Researcher: The target is a DUF4248 domain-containing protein from Bacteroides.

Target sequence: MSAINEERTFRIQSYGKSELAALYMPYVARKSAAETLRKWIAKIPGLTEALEQAGLLPTDRRYTPLQVKLIVDALGEP

Starting minibinder: SSREEKEAAFVAALEETGDREALKEAKRRYKEEGGEEAEKEFEKIIDNAFDKALSFGLTFSEFQEVIEEILAEVQ

Structure prediction before any mutation:
């Protein structure tokens, strides 16, 4: 294995909310990353509404693959 | 190129607001002290920086590259 920075292949699939957030923000704790990712989603015009139409509930602990794709299309891959 | 130009404009904006130095200080404190207070401050500054990045038309990937370069300056 090469002696370079580890790099993960990102895939469109289900992730825990904190899990996905940590991919976007590896430099803070997962709880803080999840809170920040939610704030970023809220800043993107139409994204909160699109996620709700795709079935996202406030109490969900995970994003579905469709919801992940919506986030990635808006933010880019982590 | 457009990536480098957007990146430079974004970095200049962070300099203007003091967010570049605030990011480094917040990371240093988080690294040295740990704890929720230091992390929350770091998180707030990152959140504000992302808002600026959106105004410059950066993707998250481009934003993240800038942030990681700035944070790499912290021991």
């Amino acid at each position: 294995m090469s002696a370079i920075n580890e790099e993960r292949t990102f895939r469109i699939q289900s992730y825990g909310k904190s899990e996905l957030a940590a991919l976007y923000m590896p430099y803070v704790a997962r709880k803080s990353a999840a809170e920040t990712l939610r704030k970023w989603i809220a800043k993107i015009p139409g994204l909160t509404e699109a996620l709700e139409q795709a079935g996202l509930l406030p109490t969900d602990r995970r994003y579905t693959p469709l919801q992940v794709k919506l986030i990635v299309d808006a933010l880019g891959e982590p | 190129s457009s990536r480098e130009e957007k990146e430079a404009a974004f970095v200049a904006a962070l300099e203007e607001t003091g967010d570049r130095e605030a990011l480094k200080e917040a990371k240093r404190r988080y690294k040295e002290e740990g704890g929720e207070e230091a992390e929350k401050e770091f998180e707030k500054i990152i959140d504000n920086a992302f808002d600026k990045a959106l105004s410059f038309g950066l993707t998250f990937s481009e934003f993240q590259e800038v942030i990681e370069e700035i944070l790499a300056e912290v021991q």

Modeller: All structures and effects on binding here come from computational prediction, not laboratory measurement.

Researcher: How does changing the binder's phenylalanine 50 to tyrosine, in helix 3, affect binding strength?

Modeller: Predicted binding strength decreases. Tyrosine adds a polar hydroxyl to the ring, but neither version docks reliably, so contacts cannot explain the loss. The starting sequence remains the working design.

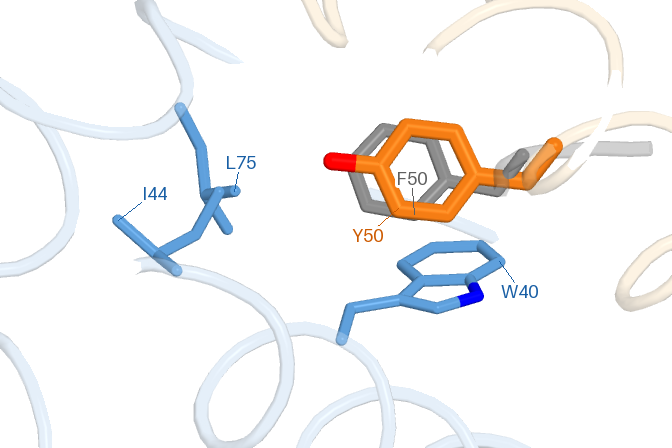
Phenylalanine 50 to tyrosine, with the old side chain gray, the new one orange, and target Trp40, Ile44 and Leu75 blue. The close-ups each come from a single predicted structure, whose polar contacts are dashed; only those that persist from model to model count as bonds in the text.

Researcher: Tell me what phenylalanine 63 to leucine, in helix 4, does to affinity.

Modeller: It leaves predicted affinity about the same. With either the aromatic ring or the smaller aliphatic side chain, the binder's placement is uncertain. Phe63 stays.

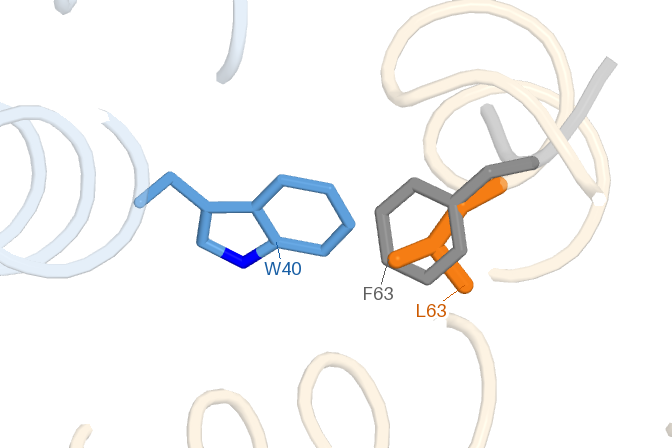
Phenylalanine 63 to leucine, with target Trp40.

Researcher: Rate a double mutant: threonine 59 to glycine in a loop, and leucine 71 to phenylalanine in helix 4.

Modeller: Most likely neutral for predicted binding. A more flexible loop and a larger hydrophobic side chain still give no dependable binding arrangement, and neither replacement is kept.

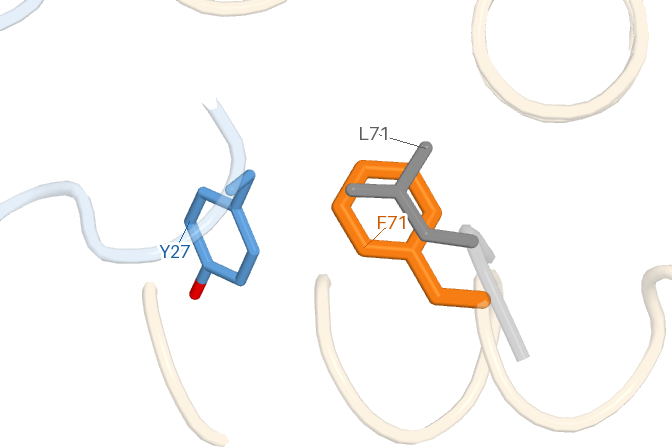
Leucine 71 to phenylalanine, with target Tyr27.

Researcher: Identify the impact of glutamate 36 to aspartate, in helix 3.

Modeller: Computed binding strength is essentially unaffected. The side chain shortens by one carbon and keeps its charge, while docking remains unresolved. The working design is unchanged.

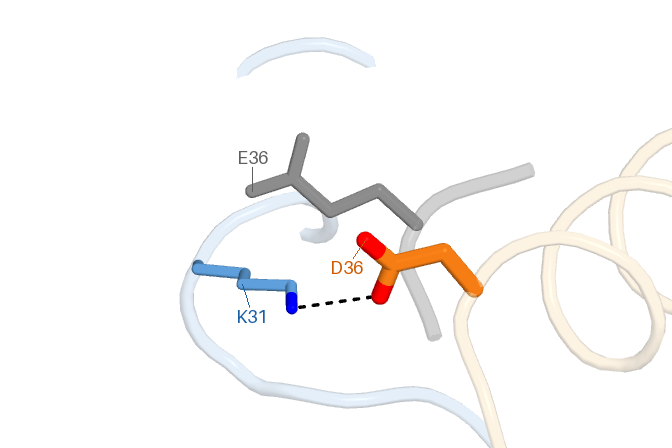
Glutamate 36 to aspartate, with target Lys31.

Researcher: What does phenylalanine 50 to methionine do to affinity?

Modeller: It leaves expected affinity roughly where it is. A flexible hydrophobic chain replaces the rigid ring, but there are no trustworthy contacts to compare. Phe50 stays.

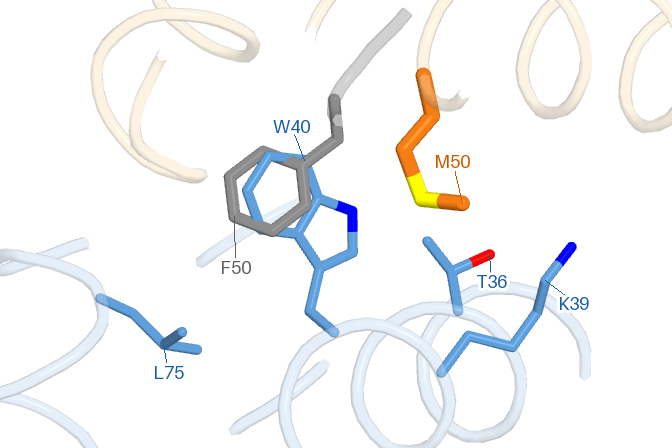
Phenylalanine 50 to methionine, with target Thr36, Lys39, Trp40 and Leu75.

Researcher: How would you rate threonine 59 to asparagine?

Modeller: Beneficial, according to the prediction. The binder now takes a defined position, with Asn59 just grazing target Leu75. So light a contact hardly explains the gain. Asparagine may favor a useful shape in the loop between helices 3 and 4, which neither threonine nor flexible glycine encourages. This mutant becomes the working design.

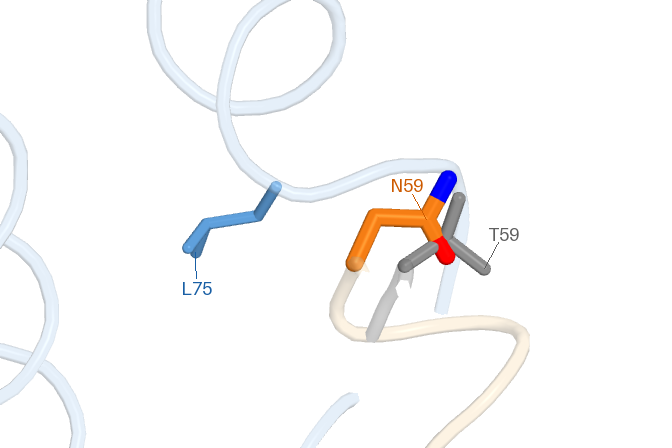
Threonine 59 to asparagine, with target Leu75.

Researcher: How does isoleucine 46 to valine, in helix 3, affect binding strength?

Modeller: Modelled binding strength decreases. Ile46 rests against target Met25, Tyr27 and Trp40, whereas the mutant has no reliable placement. Valine is one carbon smaller and may reach this hydrophobic patch less well. It is not kept.

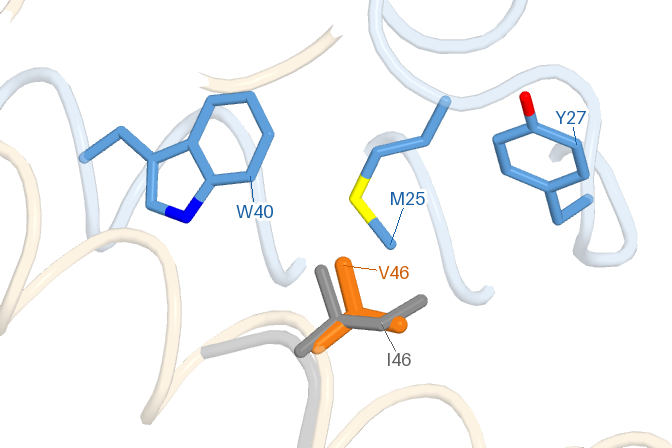
Isoleucine 46 to valine, with target Met25, Tyr27 and Trp40.

Researcher: Tell me what isoleucine 46 to lysine plus aspartate 47 to leucine does to affinity.

Modeller: The pair leaves predicted affinity about level. Lys46 finds no lasting partner. Asp47's hydrogen bond to target Trp40 and salt bridge to target Lys43 give way to Leu47 packing against Met25 and Trp40. The binder shifts, losing contacts with target Val28 and Ala29 and gaining others with Tyr27 and Lys43. These changes may offset each other, and neither replacement is carried forward.

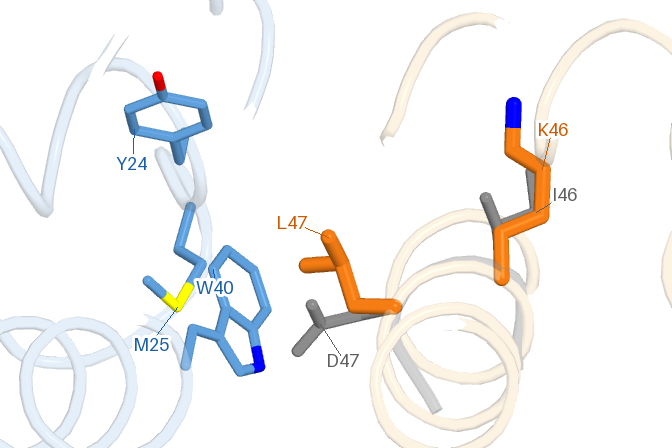
Isoleucine 46 to lysine and aspartate 47 to leucine, with the old binder overlaid on the new pose beside target Tyr24, Met25 and Trp40.

Researcher: Rate glutamate 43 to tyrosine, in helix 3.

Modeller: Most likely harmful, by the prediction. Glu43 lies against target Ser32 and Thr36 and hydrogen-bonds to the latter, though it is close to the like-charged target Glu35. Tyrosine removes that charge, yet docking becomes uncertain, perhaps because the ring is too bulky here. The working design stands.

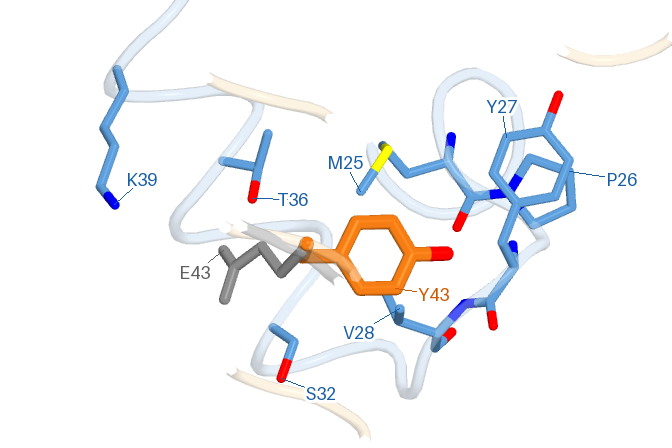
Glutamate 43 to tyrosine, overlaid on the earlier pose, with target residues including Val28, Ser32 and Thr36.

Researcher: Identify the impact of isoleucine 46 to leucine together with phenylalanine 60 to leucine, in helix 4.

Modeller: Predicted binding strength increases greatly. Leu46 retains target Tyr27 and Trp40 but lets go of Met25. Leu60 retains target Tyr24, Trp40 and Leu75, including the backbone hydrogen bond to Leu75, but loses Pro78.

Elsewhere, binder Phe50 gains packing against target Lys43, Asn59 settles against target Leu75, and Glu43 hydrogen-bonds to target Ser32. Binder Tyr30 and Glu39 lose their hold on the target's Val28–Ala29 stretch. The leucines may seat the helices better around Trp40, though neither can be credited alone. Both enter the working design.

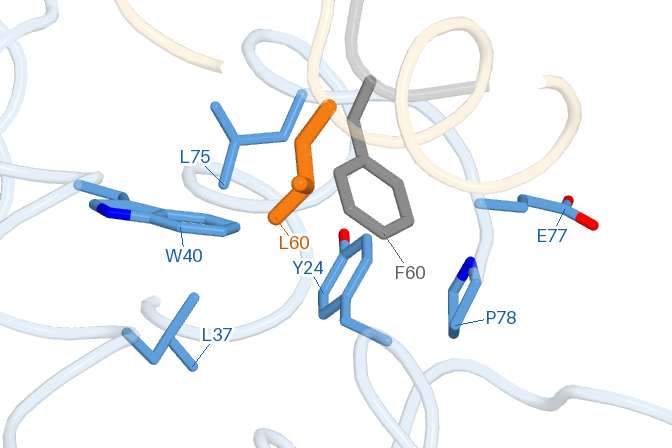
Phenylalanine 60 to leucine, with target residues including Tyr24, Trp40, Leu75 and Pro78.

Researcher: What does glutamine 64 to methionine, in helix 4, do to affinity?

Modeller: It lowers predicted affinity sharply. Gln64 only brushes target Tyr24, Pro26 and Tyr27. Methionine packs against target Met25, but binder Leu46 and Ile67 both lose Tyr27. The new hydrophobic contact seems to come at the cost of more useful packing, so Gln64 stays.

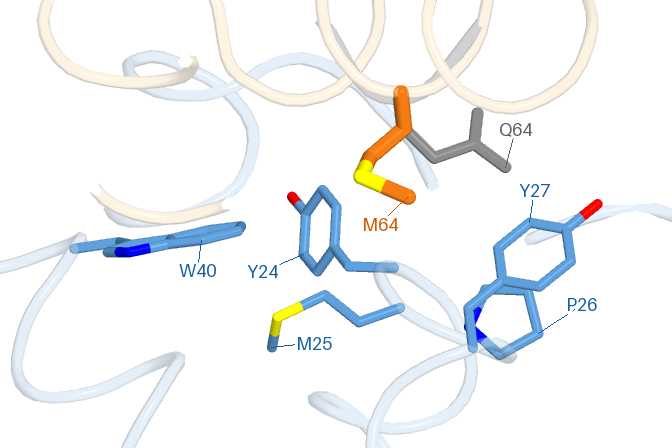
Glutamine 64 to methionine, with target Tyr24, Met25, Pro26, Tyr27 and Trp40.

Researcher: Rate phenylalanine 50 to isoleucine.

Modeller: It is predicted to be very harmful. Phe50 spans target Trp40 and Lys43, while isoleucine touches Lys39 and Trp40. Despite new contacts elsewhere, binder Leu46 loses Trp40, and Asp47 loses both its hydrogen bond and its salt bridge. The branched side chain may fit this surface poorly and unsettle its neighbors. Phe50 is retained.

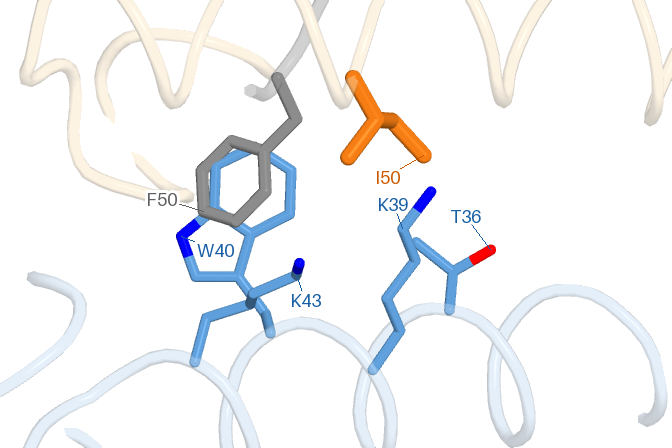
Phenylalanine 50 to isoleucine, with target Thr36, Lys39, Trp40 and Lys43.

Researcher: How does aspartate 47 to methionine affect binding strength?

Modeller: Computed binding strength falls steeply. Methionine lies against target Lys39 and cannot reproduce aspartate's bonds to Trp40 and Lys43. Binder Leu46 also loses target Trp40, and Leu54 loses target Ile44, although some packing appears elsewhere. The polar bonds probably anchor this arrangement; the earlier Leu47 mutant does without them, but with a second replacement and a shifted binder. Asp47 stays.

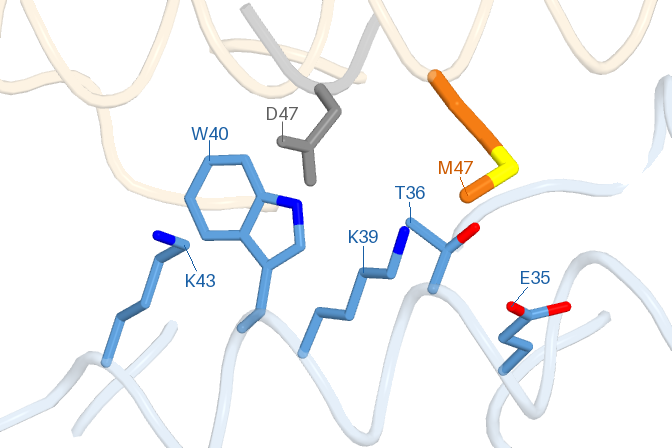
Aspartate 47 to methionine, with target residues including Lys39, Trp40 and Lys43.

Researcher: Tell me what phenylalanine 42 to isoleucine, in helix 3, does to affinity.

Modeller: It lowers expected affinity greatly. Phe42 leans on target Tyr27, and with isoleucine the binder can no longer be placed with confidence. That suggests the ring's reach or broad face matters here. The replacement is dropped.

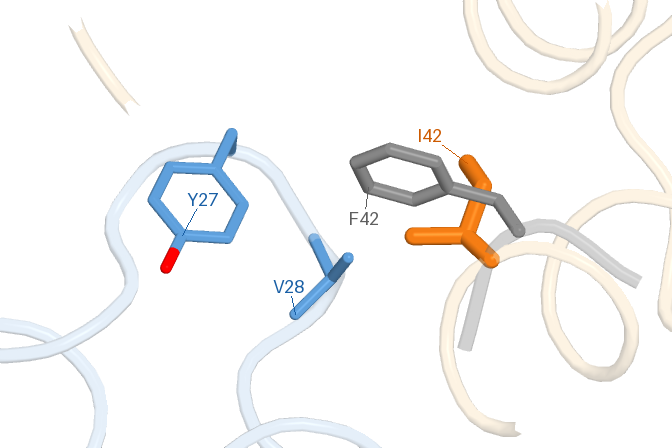
Phenylalanine 42 to isoleucine, with target Tyr27 and Val28.

Researcher: How would you rate glutamate 43 to isoleucine?

Modeller: Most likely beneficial for predicted binding. In the working design, Glu43 touches target Val28 and hydrogen-bonds to Ser32. Isoleucine gives up that bond but keeps Val28. Binder Phe42 now reaches Val28 too, and Glu39 regains its hydrogen bond to the backbone of target Ala29. A compact nonpolar side chain plausibly suits this spot better than charged glutamate or bulky tyrosine. Ile43 joins the working design.

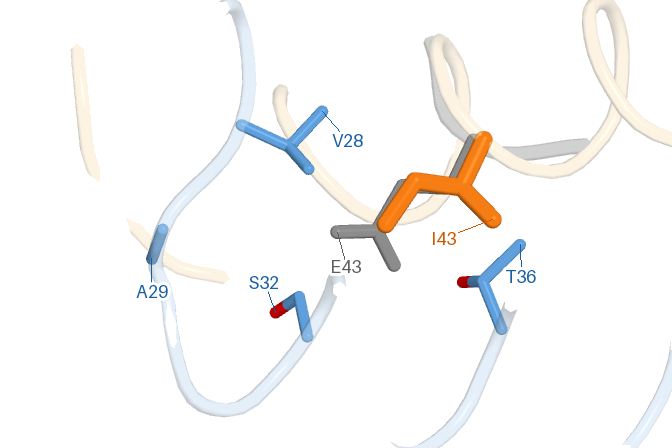
Glutamate 43 to isoleucine, with target Val28, Ala29, Ser32 and Thr36.

Researcher: Identify the impact of leucine 54 to methionine, in helix 3.

Modeller: Modelled binding strength is about the same. Leucine contacts target Lys43 and Ile44, while methionine keeps only Lys43, which suggests some tolerance at this position. Leu54 stays.

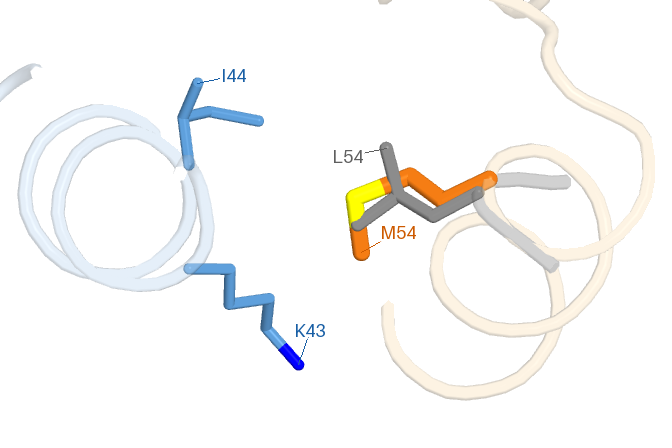
Leucine 54 to methionine, with target Lys43 and Ile44.

Researcher: Which design comes out best overall?

Modeller: The one combining glutamate 43 to isoleucine, isoleucine 46 to leucine, threonine 59 to asparagine and phenylalanine 60 to leucine. It is predicted to bind far better than the starting design, with a confidently modelled interface.

Final sequence: SSREEKEAAFVAALEETGDREALKEAKRRYKEEGGEEAEKEFIKILDNAFDKALSFGLNLSEFQEVIEEILAEVQ

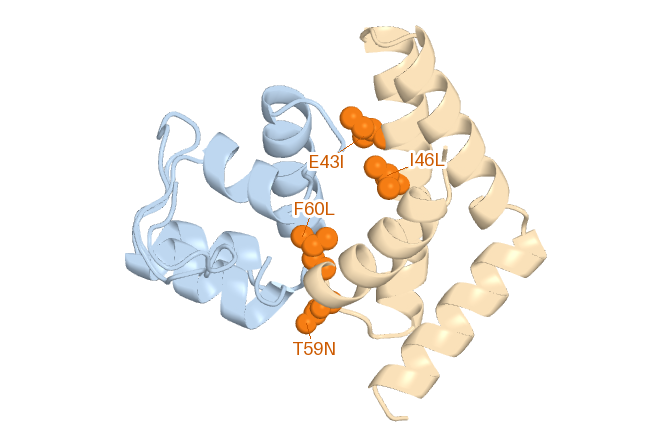
The final complex, with the target pale blue, the binder pale orange, and side chains that differ from the start as orange spheres.

Researcher: What does this target want from a binder?

Modeller: The predictions favor hydrophobic packing around two target rings, Trp40 and Tyr27. Binder Leu46, Phe50, Leu60 and Phe63 surround Trp40, while Phe42, Leu46, Ile67 and Leu71 meet Tyr27. The preferred side chains are phenylalanine at 42 and 50, leucines as a pair at 46 and 60, and a compact nonpolar residue at 43 against target Val28.

They also favor polar contacts around that core. Binder Asp47 bonds to target Trp40 and Lys43, Asp51 also pairs with that lysine, and Gln64 hydrogen-bonds to target Tyr27. Asparagine is favored at 59, just before the backbone of binder Leu60 and Ser61 bonds to target Leu75.

The predictions argue against methionine at 47 or 64, isoleucine at 42 or 50, tyrosine at 43 or 50, and valine at 46. Added hydrophobicity appears to help only where it preserves the neighboring contacts with the target's Tyr27, Trp40 and Lys43.